# Fitting a minibinder to the strands and helices of PhnG

The surface we are looking at has three parts: an exposed strand edge, a sheet face carrying two tyrosines, and neighbouring helices rich in arginine. It belongs to PhnG, a subunit of alpha-D-ribose 1-methylphosphonate 5-triphosphate synthase, and a 91-residue minibinder covers it. Every structure and outcome here is a computed prediction, with no assay behind it.

Here is the target: MHDLIQSRPAPHTERQHWIGVLARARRSELQPHEDALRDVEYQLIRAPEIGMTLVRGRMGGNGAPFNVGEMSVTRCVVRLADGRTGYSYLAGRDKVHAELAALADAHLQGTQQRHWLDQVITPLAQAQAERRALKEADTAATKVEFFTLVRGEN

And here is the starting binder: MATVSVRLLPDGSVIVTVDDDDDEVEVAVSPDNFVWGEPDSDGYFLVIPIALDADDDDIYTVWLDVSPDGRSLRASAISPDGDRLRVRRLR

Folding the sequences together gives this model.
Amino acid sequence: MHDLIQSRPAPHTERQHWIGVLARARRSELQPHEDALRDVEYQLIRAPEIGMTLVRGRMGGNGAPFNVGEMSVTRCVVRLADGRTGYSYLAGRDKVHAELAALADAHLQGTQQRHWLDQVITPLAQAQAERRALKEADTAATKVEFFTLVRGEN
Amino acid sequence: MATVSVRLLPDGSVIVTVDDDDDEVEVAVSPDNFVWGEPDSDGYFLVIPIALDADDDDIYTVWLDVSPDGRSLRASAISPDGDRLRVRRLR
Repeated sequence: MHDLIQSRPAPHTERQHWIGVLARARRSELQPHEDALRDVEYQLIRAPEIGMTLVRGRMGGNGAPFNVGEMSVTRCVVRLADGRTGYSYLAGRDKVHAELAALADAHLQGTQQRHWLDQVITPLAQAQAERRALKEADTAATKVEFFTLVRGEN
Repeated sequence: MATVSVRLLPDGSVIVTVDDDDDEVEVAVSPDNFVWGEPDSDGYFLVIPIALDADDDDIYTVWLDVSPDGRSLRASAISPDGDRLRVRRLR
């Protein structure tokens, strides 16, 4: 049974990007913006809540374990006084992180979008790209040196 | 290039699979863990973070738009680099 490839219409493309950036962000990267993010009248439509998802997987043939388990997720929904609704769904158990991410999503839907993109989203995306580039370089180096230097960090 | 598949089960759970070369991760999200937003009043969405390893360095995000009656599902996925990925609905 096969379905066609589905995608969300264009109006949501930028929001999908920043929600993804916020989901990949670290709490420490959002923390400097907490005061500004909370400087608005808002209510918690869904207070930060921790839930569980089932995770199964198989790592490659390099002896990686077969992953079976549960992963904590934290989710939050906020609504600003003007009706904008912000959403977060994050891996882990950090409720403050989830609330800040939801607030950021709400702020990004308003007239100060450019400000929040420039001050929060772009720097987060840059940091994420740098971490990925370092991880890819480490992976390539590990593969090349696997037979000569066996000091597994992971 | 990662392959993303989505499967909606009869009990309302969503199965998301990310298959990247030698690695495969399957995440099952029950309806109890859904967070429903109403940006356009006619539907709900869920963004599911999926990490291929425990360190969360490479997180895929899967965006699901589900109609209130659960009959319409639209999905998209974004790689850790921000690239849009194809999503295949199974069944």

Each round makes a few replacements in the working design, the best binder so far, and only an improvement is carried forward. Replacements are always in the binder, and I flag target residues as we meet them.

## The strand edge and the loops around the site

Round 1 brings E26Y, I48V and R74T, which appear strongly detrimental to predicted binding. Binder E26 pairs its backbone with target R56, I48 grazes target Y89, and R74 has no lasting contact. The variant cannot be placed reliably, but tyrosine may be a poor trade for an acid beside arginine.

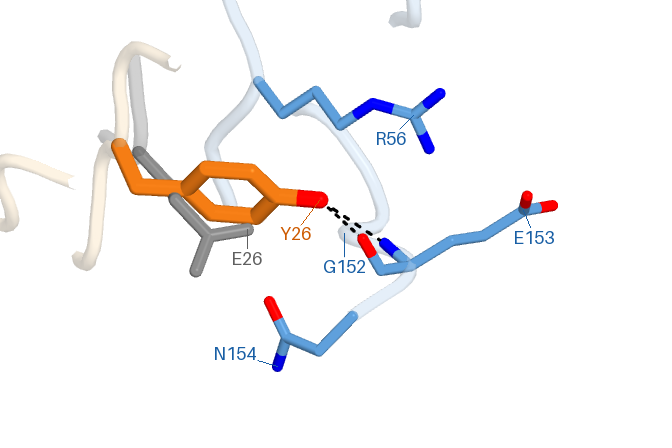
E26Y with target R56, G152, E153 and N154; the old side chain is gray, the new one orange and the target's residues blue. Each close-up shows one of several predicted models, with close polar atoms joined by dashes; the text follows the consensus of the predictions, so the two can differ.

Round 2 builds A28G, D58G and S76N from the working design, and this is predicted to be the weaker binder. Originally, A28 pairs with target L54, D58 forms salt bridges with target R132 and K135, and S76 hydrogen-bonds to target Q16. The new contacts are uncertain. One glycine removes a charge, and the other could loosen the pairing strand.

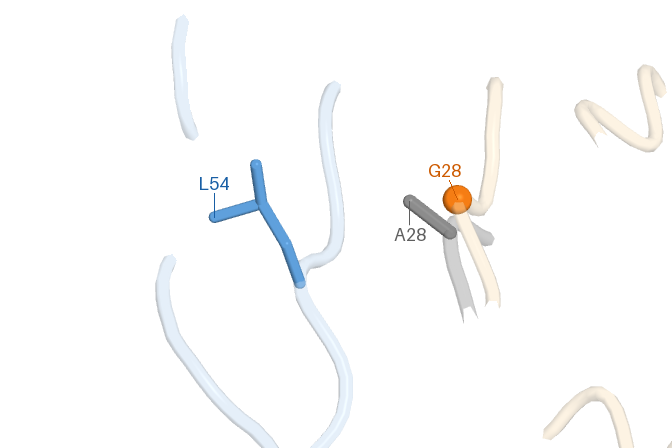
A28G beside target L54.

In round 3, I48R and R86W produce a large loss in computed binding. Binder I48 only brushes target Y89, and loop residue R86 has no regular partner. With no dependable model of the new complex, the contacts leave this loss unexplained.

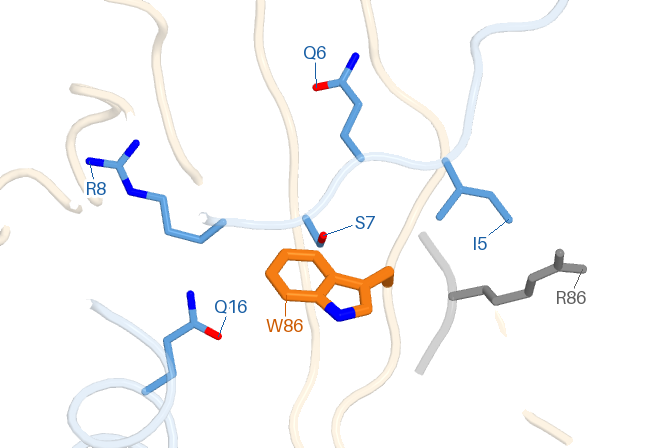
R86W, laid onto the working design's pose, with target I5, Q6, S7, R8 and Q16.

Round 4 models D57E, R74Y and P80I, seemingly a much weaker binder. Of the original residues, only P80 makes a firm contact, resting against target R132. Proline restricts the backbone and may shape that loop, though the variant's position is too uncertain to check.

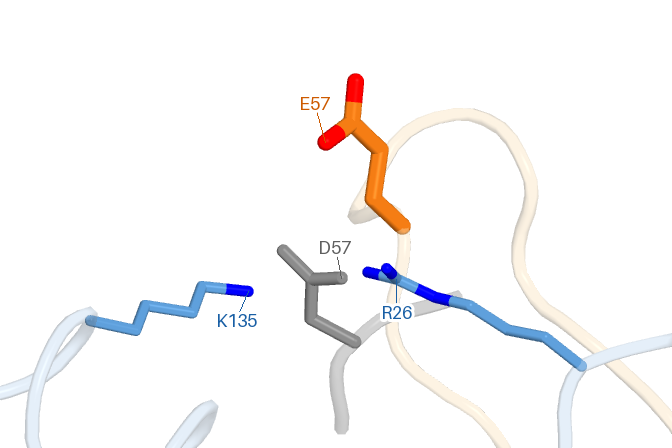
D57E, overlaid on the working design's pose, with target R26 and K135.

In round 5, D22G, N33A and V47D leave the predicted hold far looser. Beforehand, D22 and N33 hydrogen-bond to the target backbone at G60 and M52, while V47 nestles against target I19 and Y87. No clear arrangement emerges afterwards. Burying aspartate in that hydrophobic spot is one plausible cost.

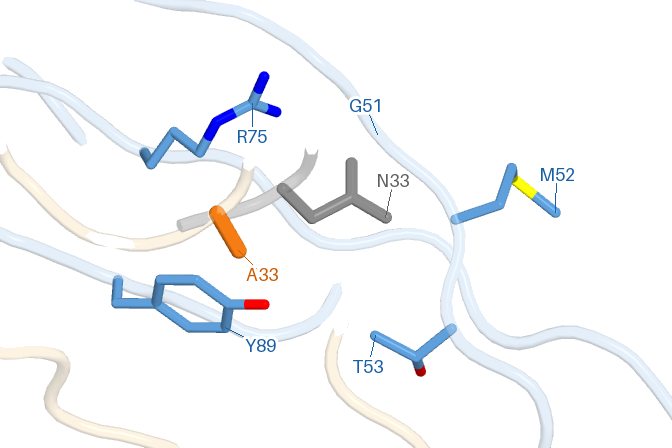
N33A, superimposed on the working design's pose, with target G51, M52, T53, R75 and Y89.

Round 6 evaluates E24W and F45E, and the computed call is unfavorable. Binder E24 pairs with target R58, and F45 lies against target R15 and Y87. We lose an acid beside arginine and a ring beside tyrosine. Either could matter, and the variant gives no trustworthy structure to consult.

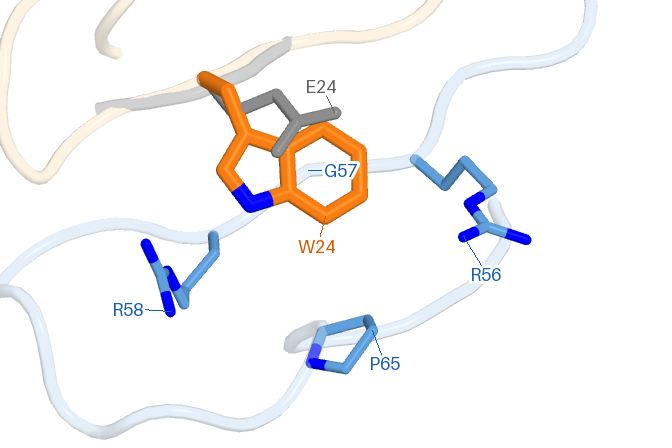
E24W with target R56, G57, R58 and P65.

## The target's amino-terminal region and glycine loop

In round 7, A75T and S76Y appear inconsequential for predicted binding. Position 75 has no stable contact either way, and Y76 merely skims target Q16, where serine made a hydrogen bond. The binder shifts, gaining a salt bridge from E26 to target R56 but losing packing against target I19, V77 and A91. Those changes may cancel.

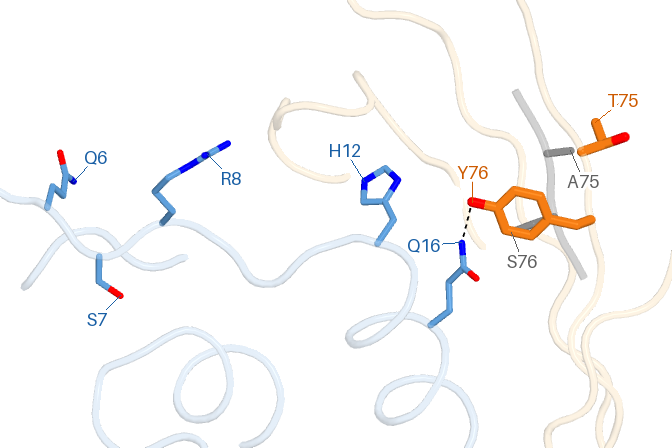
S76Y and A75T with target Q6, S7, R8, H12 and Q16.

Round 8 builds R86W with R91I, and the variant is expected to bind more weakly. Binder R86 has no persistent contact, and R91 just reaches target M1. The new placement is unresolved, and such sparse contacts offer no explanation.

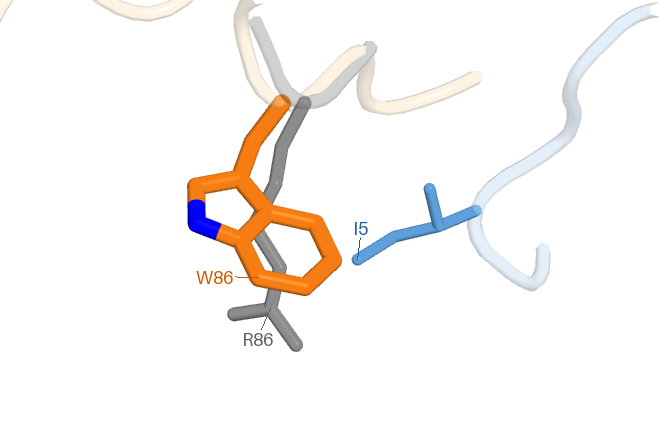
R86W, laid onto the working design's pose, near target I5.

Introduced in round 9, D22T and D23N produce no net change in computed binding. Position 22 gives up its backbone hydrogen bond to target G60, and position 23 loses its faint contacts, while E26 gains the salt bridge to target R56. The bond to this loop seems dispensable. We still have the starting design.

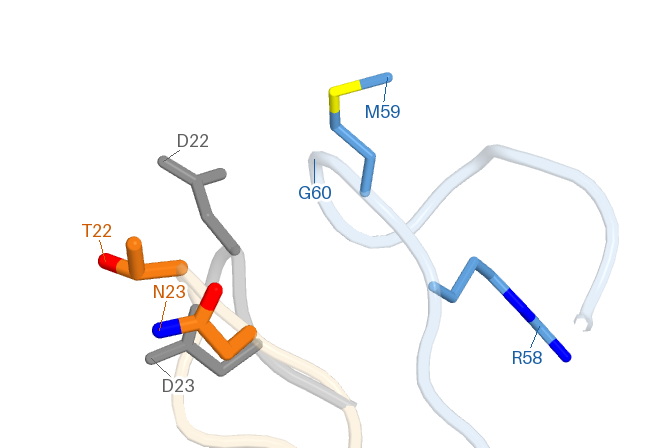
D22T and D23N with target R58, M59 and G60.

## The sheet, from edge to face

Round 10 models E26W, L52Y and P80D, seemingly a weaker binder. Binder L52 has no settled partner, while E26 pairs with target R56 and P80 leans on target R132. Aspartate might look suited to that arginine, but proline's shape may matter more. The variant's own contacts cannot be assigned.

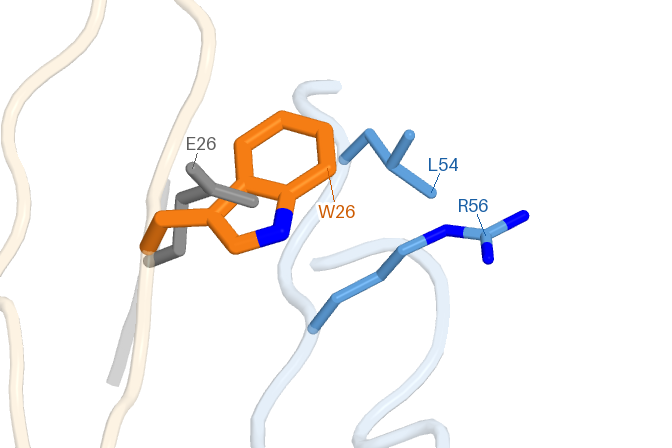
E26W with target L54 and R56.

In round 11, V35E, V47S and I78Y leave the predicted hold tighter, and all three enter the working design. Like the valine before it, E35 lies against target R75, V77 and Y87, but it also reaches target Y89 and forms a salt bridge with target R46. Glutamate can pack with its stem while offering a charged tip.

Binder S47 loses contact with target I19 yet keeps the backbone hydrogen bond to target Y87, so a small neutral residue may fit where aspartate struggles. Binder Y78 adds a hydrogen bond to its packing against target Q16, as S76 and R84 lose their bonds to that glutamine. We cannot credit any one replacement.

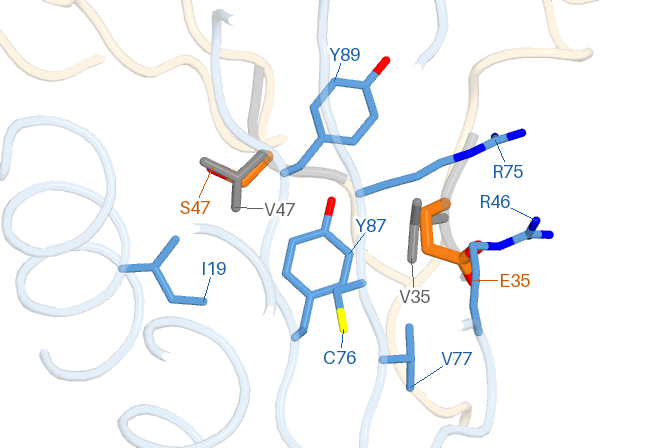
V35E and V47S with target I19, R46, R75, V77, Y87 and Y89.

Round 12 evaluates D32L, P49W and P80D, and the prediction is strongly unfavorable. The backbone of D32 bonds to target R75, P49 fits against target Y89, L90 and A91, and P80 meets target R24 and R132. The variant finds no convincing seat. Tryptophan may crowd the sheet, and both prolines' rigidity is gone.

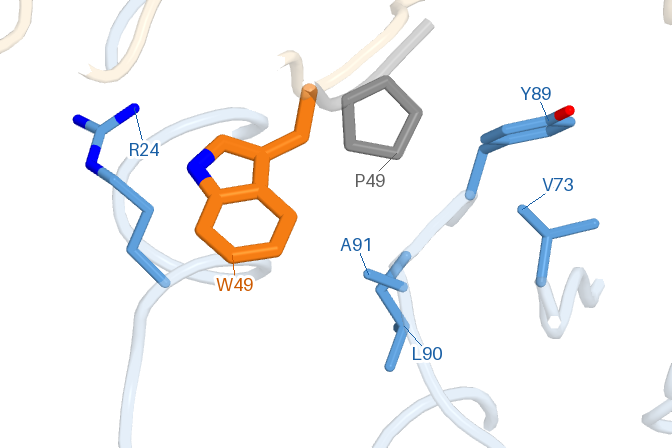
P49W with target R24, V73, Y89, L90 and A91.

In round 13, A28E and L85V appear beneficial to predicted binding, and both are kept. Binder E28 retains the backbone pairing with target L54, and position 85 still makes no sustained contact. Elsewhere, D65 gains a hydrogen bond to target Q16, while L46 leaves target Y89. Another acid may suit this arginine-rich edge, but the direct contacts do not explain the gain.

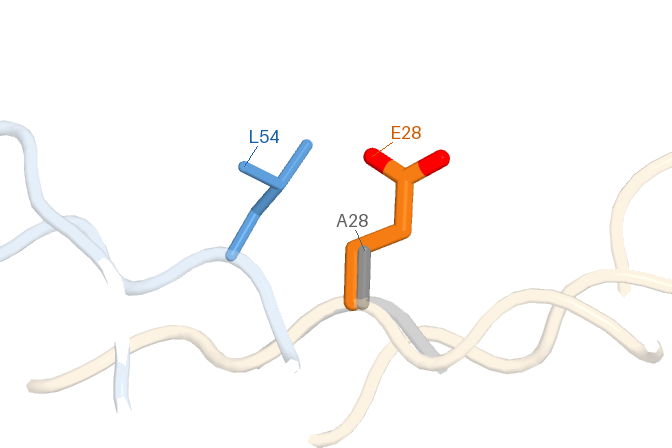
A28E beside target L54.

## The helices and the adjoining strands

Round 14 builds F34K and D57T, predicted to bind neither more nor less strongly, so neither is kept. Position 34 loses its backbone hydrogen bond to target R75, and position 57 its salt bridge to target R131. The binder moves, bringing T61 against target G20 and S76 into a hydrogen bond with target Q16, perhaps in compensation.

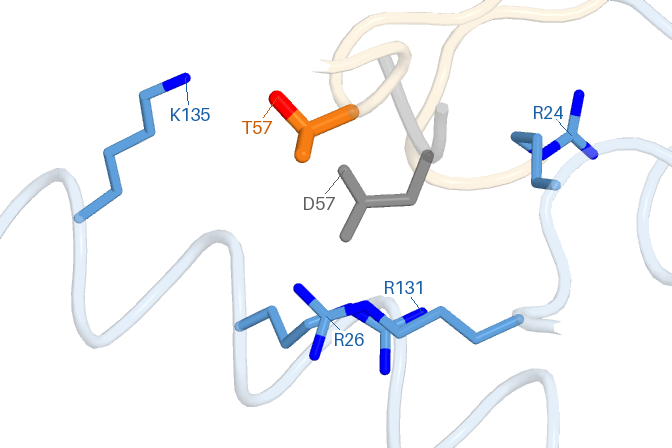
D57T with target R24, R26, R131 and K135.

In round 15, E26W and I59Y produce a large loss in modelled binding. Binder W26 keeps the backbone pairing and lies along target R56, G57 and P65, but forfeits the salt bridge. Binder Y59 stays against target R24, trading a hydrogen bond there for one to target A23. The binder shifts, and E28 unpairs from target L54. The added bulk may be disturbing the strand alignment.

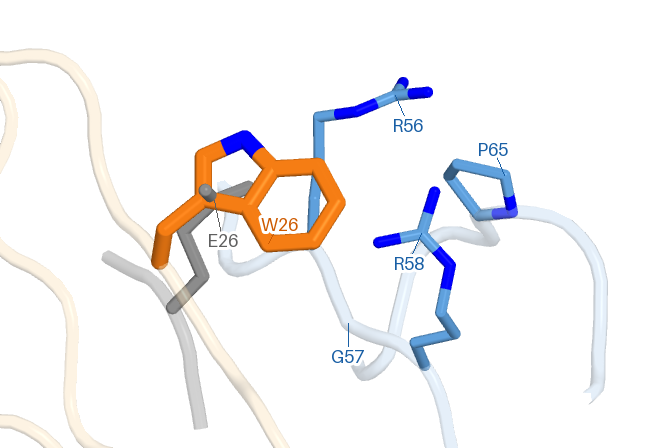
E26W with target R56, G57, R58 and P65.

Round 16 models T61S and R74L, seemingly a far weaker binder. Binder T61 lightly touches target G20 and R24, and R74 grazes target P11. These contacts do not explain the loss, and the new ones are unknown. Every variant replacing R74 so far fares much worse, which could reflect a role within the binder's fold.

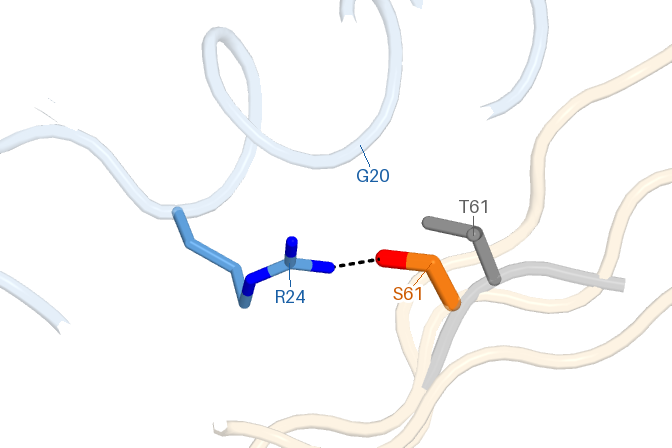
T61S with target G20 and R24.

In round 17, V27E, E38I and W63F leave the computed hold much looser, with no reliable placement. In the working design, V27 rests on target T53, E38 forms a salt bridge with target R79, and W63 covers target Q16 and I19. Charging a packing residue, removing a salt bridge and shrinking a ring could each contribute.

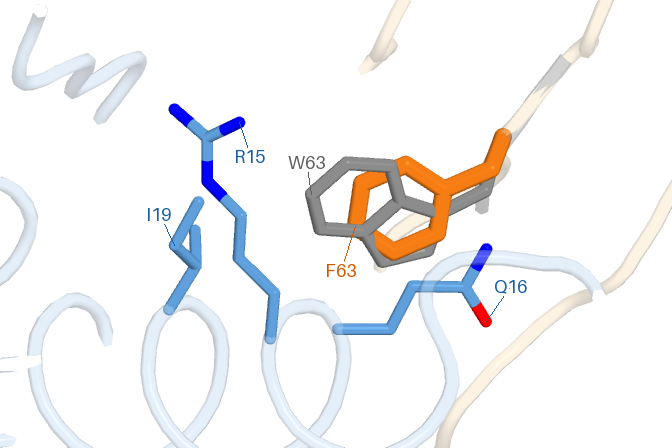
W63F, overlaid on the working design's pose, with target R15, Q16 and I19.

Round 18 evaluates D23E and V29T, and the computed call is favorable, so both are kept. Binder E23 only brushes target R58, and T29 gives up valine's packing against target T53. The benefit may come from the accompanying shift: E35 gains a salt bridge to target R75 and D40 settles against target H12, although N33 loses hydrogen bonds to target M52 and Y89.

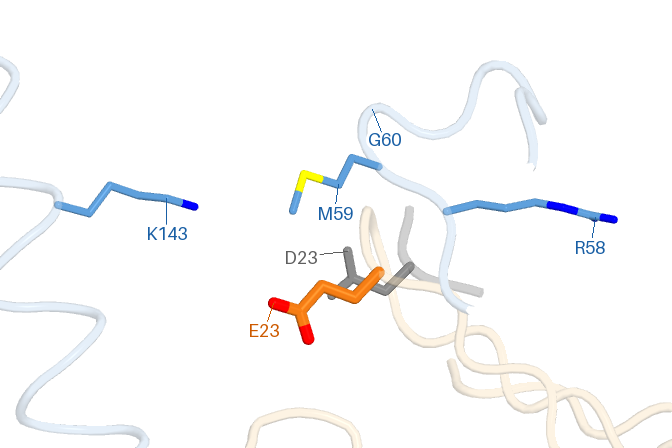
D23E with target R58, M59, G60 and K143.

## The whole interface

The design from round 18 is the best overall, predicted to bind far better than the start. It carries D23E, A28E, V29T, V35E, V47S, I78Y and L85V.

Here is its sequence: MATVSVRLLPDGSVIVTVDDDDEEVEVETSPDNFEWGEPDSDGYFLSIPIALDADDDDIYTVWLDVSPDGRSLRASAYSPDGDRVRVRRLR

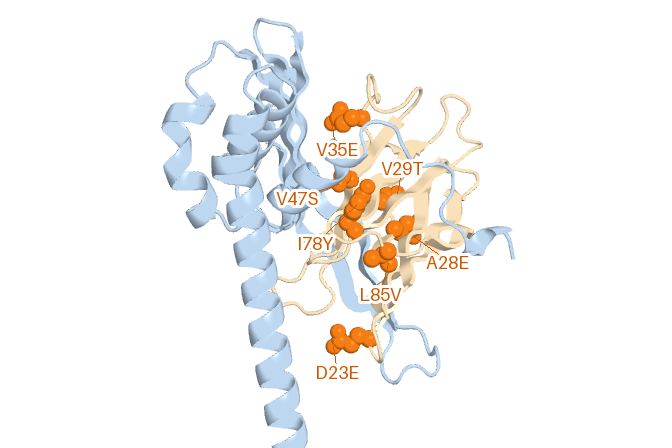
The whole final complex, with the target pale blue, the binder pale orange and side chains that differ from the start as orange spheres.

So what does PhnG want? Along its edge, the predictions favor an acidic binder strand, with E24, E26 and E28 pairing with the backbone of target R58, R56 and L54 and forming salt bridges to the two arginines. On the sheet face, they favor glutamate at binder position 35, reaching target R46 and R75, a small neutral residue at 47, and hydrophobic F45, L46, I48 and P49 over target Y87 and Y89.

Against the helices, they favor aromatic W63 and Y78 around target Q16, with I59, T61 and P80 at target R24. Binder aspartates 56, 57, 58 and 81 meet the positive patch of target R26, R131, R132 and K135.

The predictions disfavor variants that put aromatics or glycine in the pairing strand, add charge at binder positions 45, 47 or 48, or replace P49, R74, P80 or R86. Because the replacements always come in groups, each of these preferences remains an inference.